Refining a minibinder against CheW

A valine on a short helix of the target sits among the aromatic side chains of the starting binder, which closes around it while pairing one strand with a nearby target strand. The target is the chemotaxis protein CheW from Piscirickettsiaceae (possibly a single domain of it), and the binder is a 66-residue minibinder. All the structures and binding effects described here are computed, and none has been measured.

Target sequence: MMNQISSIRMSENDDEGFSSVTVRCVLFQLDSEVYGINVKKVREVLRVGQIREVPGASRNVIGVINVRGVIVTVVDGRGVYNLPAKKTDDDSRIVIIEIDDDTSVGLMVDRVIEVKDIPESCVDLMAENREGRSAYIQGVAHYQDNVIVLVDTDVMFSNAR

Starting binder: ELRELRELAQPLFERYLERYGEEDAEFEVFRFDGRFYLMLRNSNGEIIDFLRIKDPDDAREFFERR

Predicted structure:
Amino acid sequence: MMNQISSIRMSENDDEGFSSVTVRCVLFQLDSEVYGINVKKVREVLRVGQIREVPGASRNVIGVINVRGVIVTVVDGRGVYNLPAKKTDDDSRIVIIEIDDDTSVGLMVDRVIEVKDIPESCVDLMAENREGRSAYIQGVAHYQDNVIVLVDTDVMFSNAR
Amino acid sequence: ELRELRELAQPLFERYLERYGEEDAEFEVFRFDGRFYLMLRNSNGEIIDFLRIKDPDDAREFFERR
């Protein structure tokens, strides 16, 4: 149990002493569902600004943005998961995801929730050769009465280049 | 080191608050798997901004860019 004495000071954000059997994820929301992505894959979360549209881009590509001199393709998260479209608002964010050492892709999401440590014992991986359309899903976690869809970034953005 | 990053970020965060007059934001730094991270959270605890830190200039840019 953590006691908060001051809301502007942080006493413990160190991974020291915690079990190595957890996965630290950035949680975000698309529609009514919560998604998680391994924090190691996240470079940055940005507010949605101007996005330059790219004529002829594939269906889920919104456009490109300039992130400190690097052009990053932005993909519509709702489109990737076949969810109803939604106009961006003040809660919308772009999650900058590392695909490899030199390549990042932006995923537009409804909002970013928190960074959470999820016990591996709560994770059901889809490495059982489940056939179908959910190749973008690494697994599902059931934790604290929440269902968290764990994203497989390597598969999701294989054609984003 | 995490303590050094927090000490660097604290005055940058305080100047950020003065510029925007916001009393509800908090910043948080943590180390995970050999990497350092910095994020801003609103009064509801939700993430406003987030950045993986590779060097001290990243922290400076994080607050000055915002």
């Amino acid at each position: 149990m953590m006691n908060q004495i001051s809301s502007i000071r942080m006493s413990e954000n160190d991974d020291e002493g915690f079990s190595s059997v957890t996965v630290r994820c950035v949680l975000f929301q698309l529609d009514s569902e919560v998604y998680g992505i391994n924090v190691k894959k996240v470079r940055e979360v940005l507010r949605v600004g101007q996005i330059r549209e790219v004529p002829g881009a594939s269906r889920n590509v919104i456009g490109v943005i300039n992130v400190r001199g690097v052009i990053v393709t932005v993909v519509d998260g709702r489109g990737v998961y076949n969810l109803p479209a939604k106009k961006t608002d003040d809660d919308s964010r772009i999650v900058i995801i590392e695909i490899d050492d030199d390549t990042s892709v932006g995923l537009m999401v409804d909002r970013v929730i928190e960074v959470k440590d999820i016990p591996e014992s709560c994770v059901d991986l889809m490495a059982e050769n489940r056939e179908g359309r959910s190749a973008y899903i690494q697994g599902v976690a059931h934790y604290q009465d929440n269902v968290i869809v764990l994203v497989d970034t390597d598969v999701m953005f294989s054609n984003a280049r | 080191e995490l303590r050094e990053l927090r000490e660097l970020a604290q005055p940058l965060f305080e100047r950020y608050l003065e510029r925007y007059g916001e009393e509800d934001a908090e910043f948080e730094v943590f180390r995970f798997d050999g990497r350092f991270y910095l994020m801003l959270r609103n009064s509801n605890g939700e993430i406003i901004d987030f950045l993986r830190i590779k060097d001290p200039d990243d922290a400076r840019e994080f607050f000055e860019r915002r």

That valine is the target's V39, and the binder's F32, Y37 and F50 lie against it. The binder's third strand and the loop leading into it make backbone hydrogen bonds with the target's R43, V45 and I113. Charged target residues, including R24, K40, E44 and R47, surround this region. Each variant below carries one swap and is compared with the incumbent, meaning the best design up to that point.

The first swap is D to N at position 33, in a binder loop where the aspartate lies against the target's K40 and forms a salt bridge with it. The variant underperforms in silico. It yields no reliable bound model, so its contacts are unknown. Asparagine keeps the size of aspartate but drops the charge, which suggests that the attraction to K40 helps this version of the binder, though an effect on the loop itself is also possible.

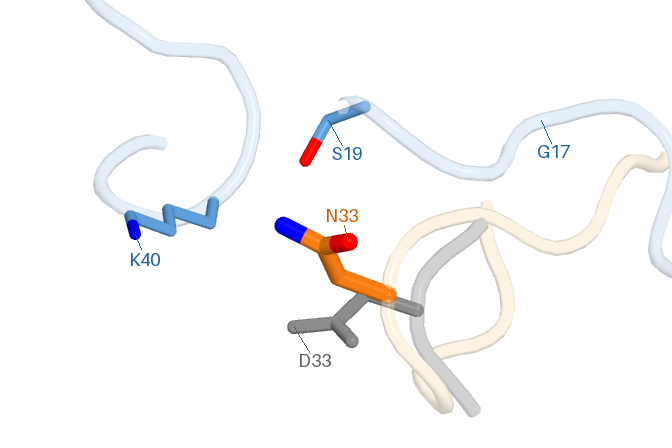
D to N at position 33 near the target's G17, S19 and K40, with the old side chain in gray, the new one in orange and target residues in blue. These views use one predicted model apiece and draw its polar contacts as dashes; the text counts only contacts that most of the models share.

Next door, on the binder's first strand, comes F to I at position 32. The phenylalanine rests on the target's R24, V39 and K40. This swap is predicted to be damaging, and the complex can no longer be modelled with confidence. Isoleucine is still hydrophobic, but it is branched and has no flat face, so it may fit poorly between the valine and the long arginine and lysine side chains.

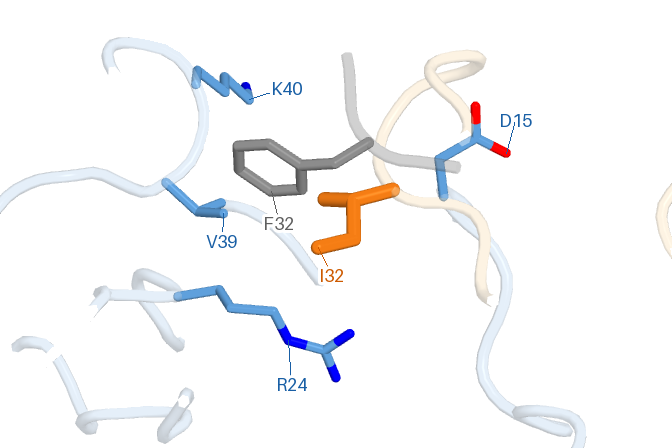
F to I at position 32, with the target's D15, R24, V39 and K40.

On the second strand, Y to D at position 37 replaces a tyrosine that leans on the target's V39. The result is expected to be a weaker binder, again without a trustworthy placement. A short carboxylate is a poor partner for valine and is costly to shield from water. Aspartate also tends to disfavor strands, so both the contact and the binder's sheet could suffer.

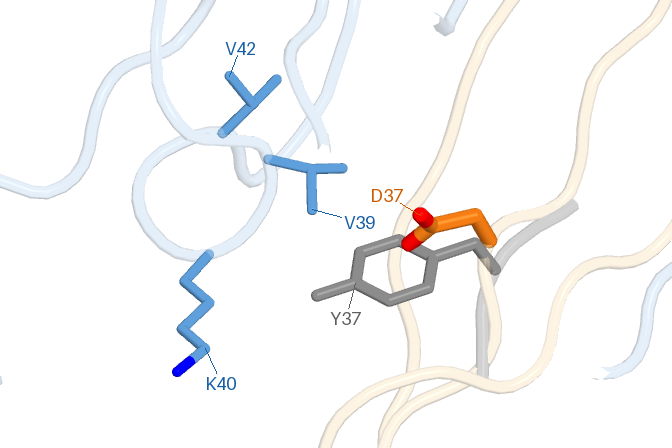
Y to D at position 37, with the variant laid onto the earlier design's pose beside the target's V39, K40 and V42.

R to K at position 52 alters a busy residue on the third strand. The arginine hydrogen-bonds to the backbone of the target's K40 and forms a salt bridge with its E98. It also pairs backbones with the target's R43 and lies against that side chain, despite their like charges. The swap is predicted to be tolerated, with no real change, and the incumbent stays. Lysine keeps the hydrogen bonds, the packing and the salt bridge, while the close approach of like charges disappears. Either long, positive side chain seems able to do this job.

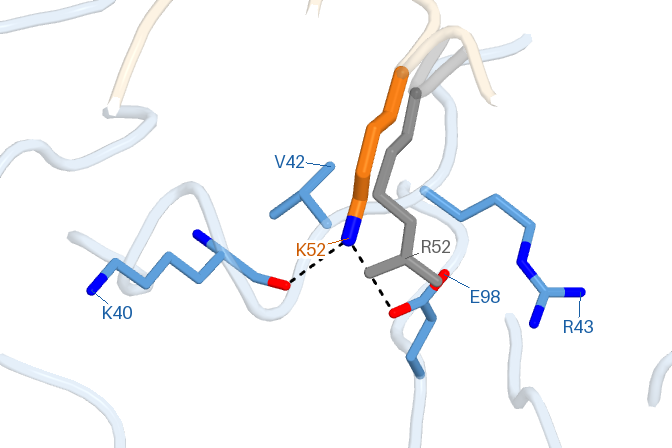
R to K at position 52, among the target's K40, V42, R43 and E98.

Back on the first strand, R to T at position 31 shortens an arginine that only grazes the target's N13 and R24. The variant underperforms in silico and has no dependable docked structure. Such light contacts hardly explain the loss. One possibility is that a long, positive side chain suits the nearby acidic loop of the target, which includes D14 and E16.

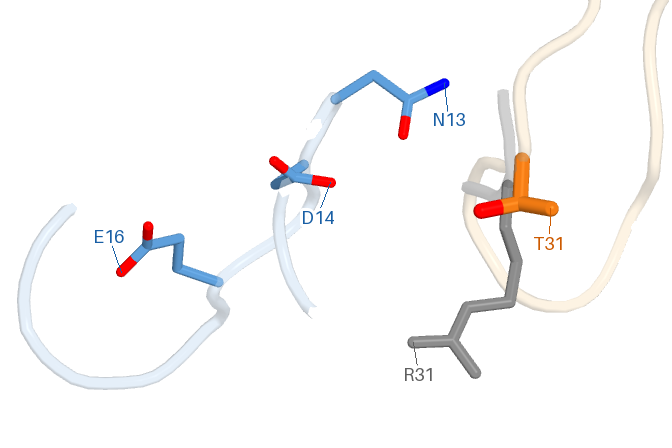
R to T at position 31, near the target's N13, D14 and E16.

E to D at position 26 trims a first-strand glutamate that has no consistent contact with the target. This one is predicted to be advantageous, and it becomes the incumbent. The aspartate makes no lasting contact either, so the interface offers no direct explanation. Any benefit may come through the binder's own conformation.

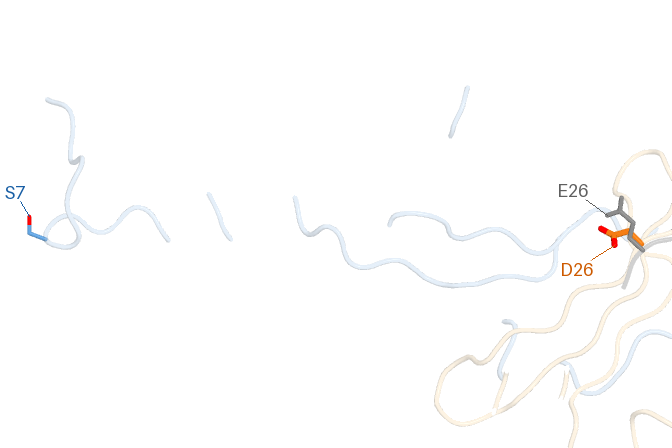
E to D at position 26, with the target's S7.

With D26 in place, the next swap is R to Y at position 66, the binder's last residue. That arginine formed a salt bridge with the target's E44 in the starting design, but in the incumbent it just brushes the target's R47. The variant is expected to be a much weaker binder, and no convincing complex emerges. The faint contact does not account for so large a drop. A bulky ring may simply be harder to accommodate at this end of the chain than a flexible, charged side chain.

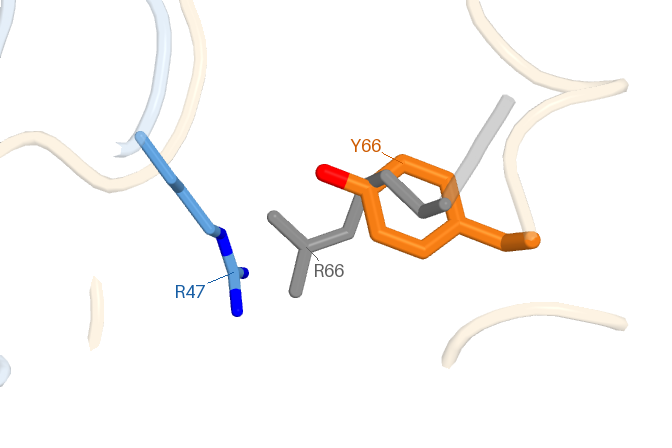
R to Y at position 66, with the variant laid onto the earlier design's pose near the target's R47.

F to Y at position 50 adds a hydroxyl in the middle of the third strand. In the incumbent, this phenylalanine nestles among the target's V26, V39, V42, E44, V45 and V115, and its backbone pairs with V45. The swap is predicted to be damaging and leaves the binding mode uncertain. The pocket is lined mostly with valines, so the likely problem is a polar group with little room and no good hydrogen-bond partner.

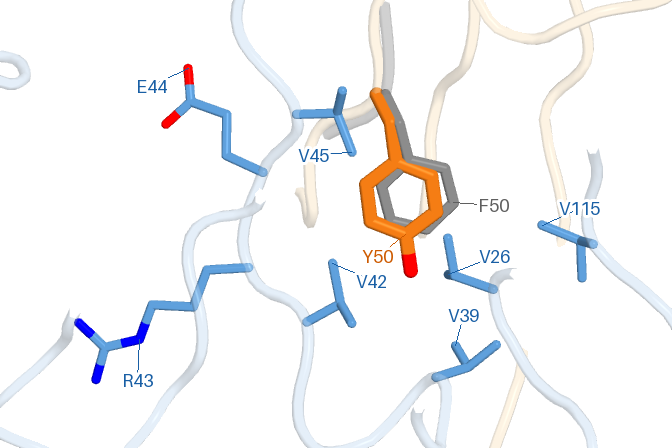
F to Y at position 50, surrounded by the target's V26, V39, V42, R43, E44, V45 and V115.

F to L at position 32 returns to the phenylalanine that covers the target's R24, V39 and K40. The variant underperforms by a wide margin in silico, with no credible bound arrangement. Leucine branches farther from the backbone than isoleucine, yet neither replaces the ring. Together they suggest that shape matters more here than hydrophobicity alone.

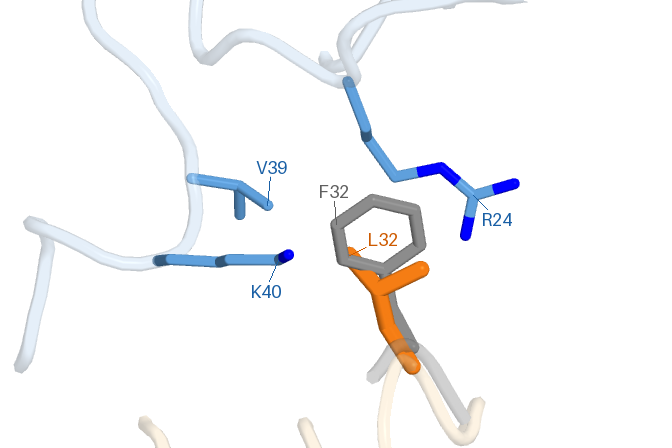
F to L at position 32, against the target's R24, V39 and K40.

D to M at position 49 removes a third-strand aspartate that forms a salt bridge with the target's R47. The variant is expected to be a much stronger binder and takes over as the incumbent. The methionine itself makes only glancing contact with the target's V45 and R47. Elsewhere, the binder's E22 picks up a salt bridge with R47 and its E61 gains one with the target's R68, while its F50 loses contact with the target's E44. Methionine generally suits a strand better than aspartate, so it may steady the pairing edge while leaving R47 free for another partner.

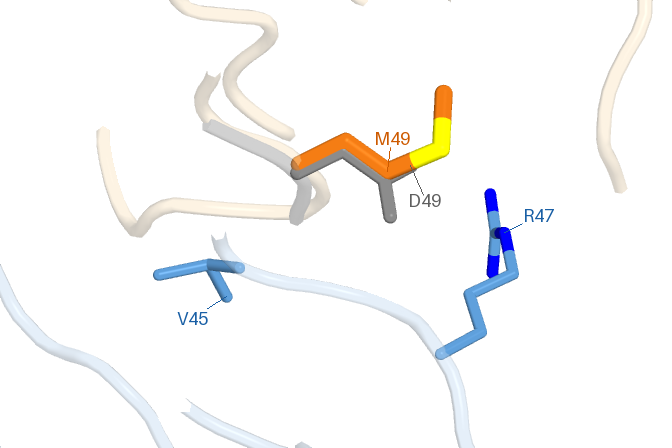
D to M at position 49, with the old binder laid onto the new pose beside the target's V45 and R47.

On this D26 and M49 background, V to M at position 29 lengthens a first-strand valine that lightly touches the target's I8 and R9. The swap is predicted to be severely damaging. M29 gains a backbone hydrogen bond with the target's R9, and the binder's F50 adds contact with the target's V26 and E44. However, the binder's Y16 and E22 both lose the target's R47, and its I48 loses a backbone hydrogen bond to the target's R93. The binder appears to settle differently, at a cost the new contacts do not repay.

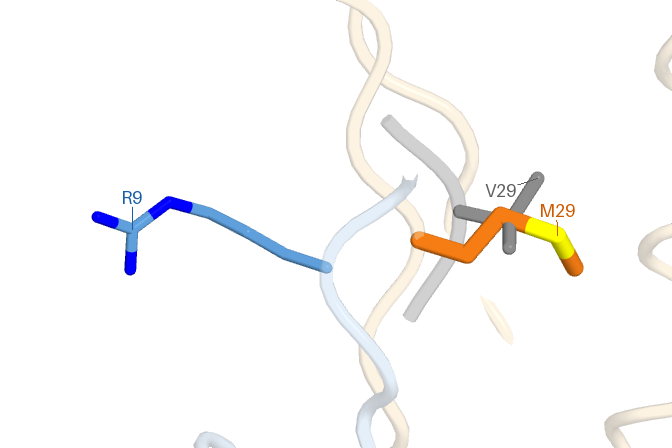
V to M at position 29, next to the target's R9.

In the binder's first helix, Y to W at position 16 replaces a tyrosine that hydrogen-bonds to the target's R47. The model treats this as tolerated, about level with the incumbent, which is kept. Tryptophan has no persistent target contact, while the backbone of the binder's I47 gains a hydrogen bond to the target's R93. The tyrosine's bond therefore looks dispensable, or at least easy to offset.

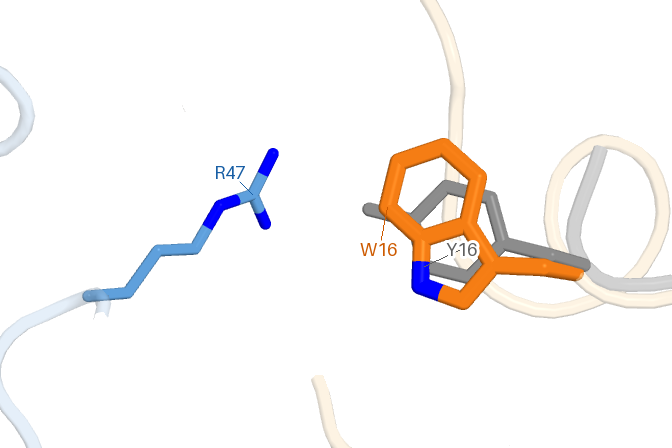
Y to W at position 16, near the target's R47.

E to K at position 22 reverses the charge of the binder loop residue that now forms a salt bridge with the target's R47. A weaker binder is expected. The lysine finds no regular partner on the target, as one might anticipate for a positive group near an arginine. Set beside the previous variant, this suggests that the salt bridge to R47 matters more than the tyrosine's hydrogen bond.

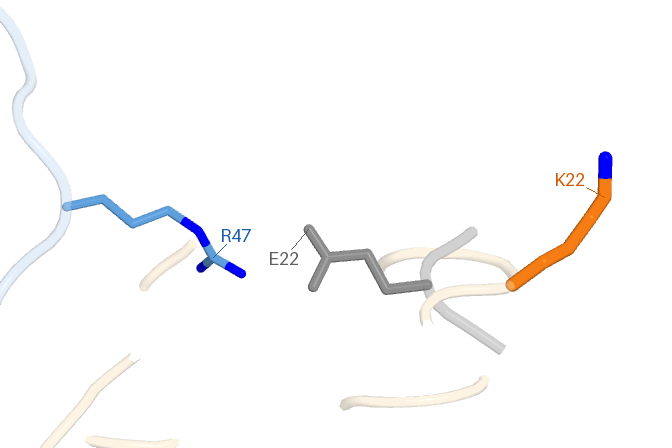
E to K at position 22, with the target's R47.

F to E at position 32 puts an acid in place of the ring that lies across the target's R24, V39 and K40. It underperforms heavily in silico. The glutamate does form a salt bridge with R24 and still touches V39 and K40. The binder's F30 gains contact with the target's R24 and its F50 with V26 and E44, while its E61 comes away from the target's R68. The salt bridge probably cannot make up for losing the ring and placing a negative charge beside a valine and near the target's D14 and D15.

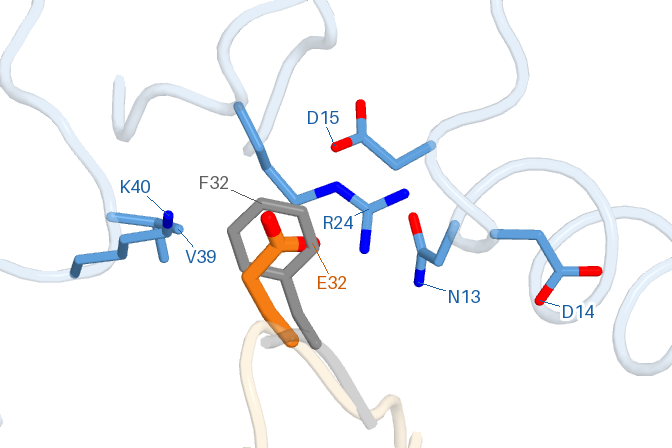
F to E at position 32, with the target's N13, D14, D15, R24, V39 and K40.

E to Y at position 28 changes a first-strand glutamate that forms a salt bridge with the target's R9. This is predicted to be strongly damaging. The tyrosine lies against R9 instead, and the binder's Y20 and F62 gain contact with the target's R47 and R68, respectively. Meanwhile the binder's Y16, I48 and E61 lose their links to the target's R47, R93 and R68, and its E46 ends up near the target's like-charged D91. As at position 29, a local change seems to unsettle distant parts of the interface.

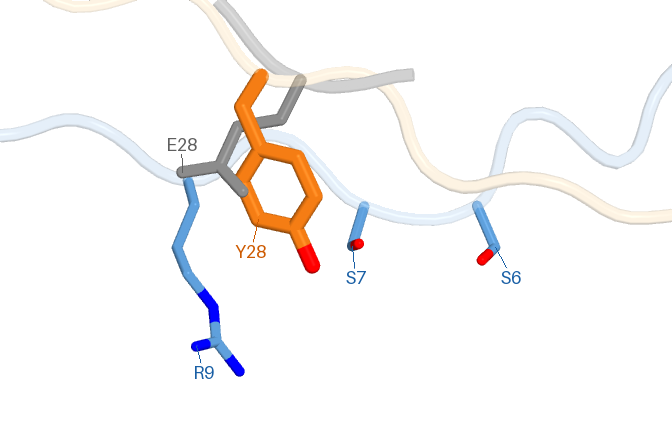
E to Y at position 28, beside the target's S6, S7 and R9.

F to H at position 32 offers a smaller, polar ring for the phenylalanine's spot on the target's R24, V39 and K40. The variant outperforms the incumbent in silico and replaces it. Histidine stays against R24 and V39 and adds a hydrogen bond to the target's D15. The binder's F30 now touches R24, and its R35 hydrogen-bonds to the backbone of K40. Its D33 loses both the packing and the salt bridge with K40, so that pairing is not essential in this setting. A flat ring is what phenylalanine and histidine share and what isoleucine, leucine and glutamate lack, and histidine plausibly does better because it also engages the acidic loop.

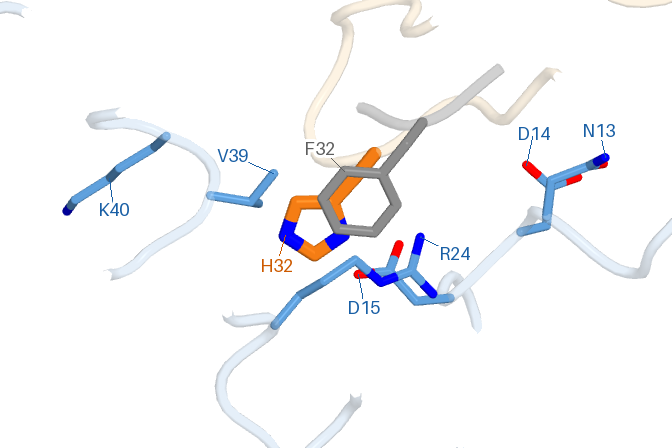
F to H at position 32, with the target's N13, D14, D15, R24, V39 and K40.

The best design overall carries E to D at position 26, F to H at position 32 and D to M at position 49. It is expected to be a much stronger binder than the starting design, and its interface is modelled with confidence.

Final binder: ELRELRELAQPLFERYLERYGEEDADFEVFRHDGRFYLMLRNSNGEIIMFLRIKDPDDAREFFERR

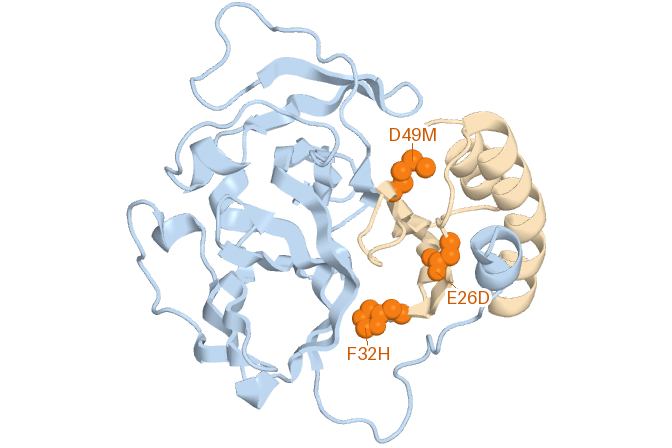
The final complex, with the target in pale blue, the binder in pale orange and the side chains that differ from the start as orange spheres.

For this target, the predictions favor a binder that pairs its backbone with the target's R43, V45 and I113 and covers the surface around V39 with rings. Binder position 50 does better with phenylalanine than tyrosine in the valine-lined pocket, and position 37 better with tyrosine than aspartate. Position 32 prefers a flat ring, with histidine the best of those tried, apparently because it can also reach the target's D15. Position 52 accepts arginine or lysine facing the target's E98.

Around the edge, the models favor an acid at binder position 22 for the target's R47 and methionine over aspartate at 49. They also favor keeping E28, V29, R31, D33 and R66 over the replacements tried, and aspartate at 26 for reasons the contacts do not reveal. The things to avoid are a hydroxyl in the valine pocket, acids against the target's V39, aliphatic substitutes for the ring at 32 and a positive charge at 22. A salt bridge alone is a poor guide, since one is lost at position 49 with a large predicted gain and one is made at position 32 with a large predicted loss.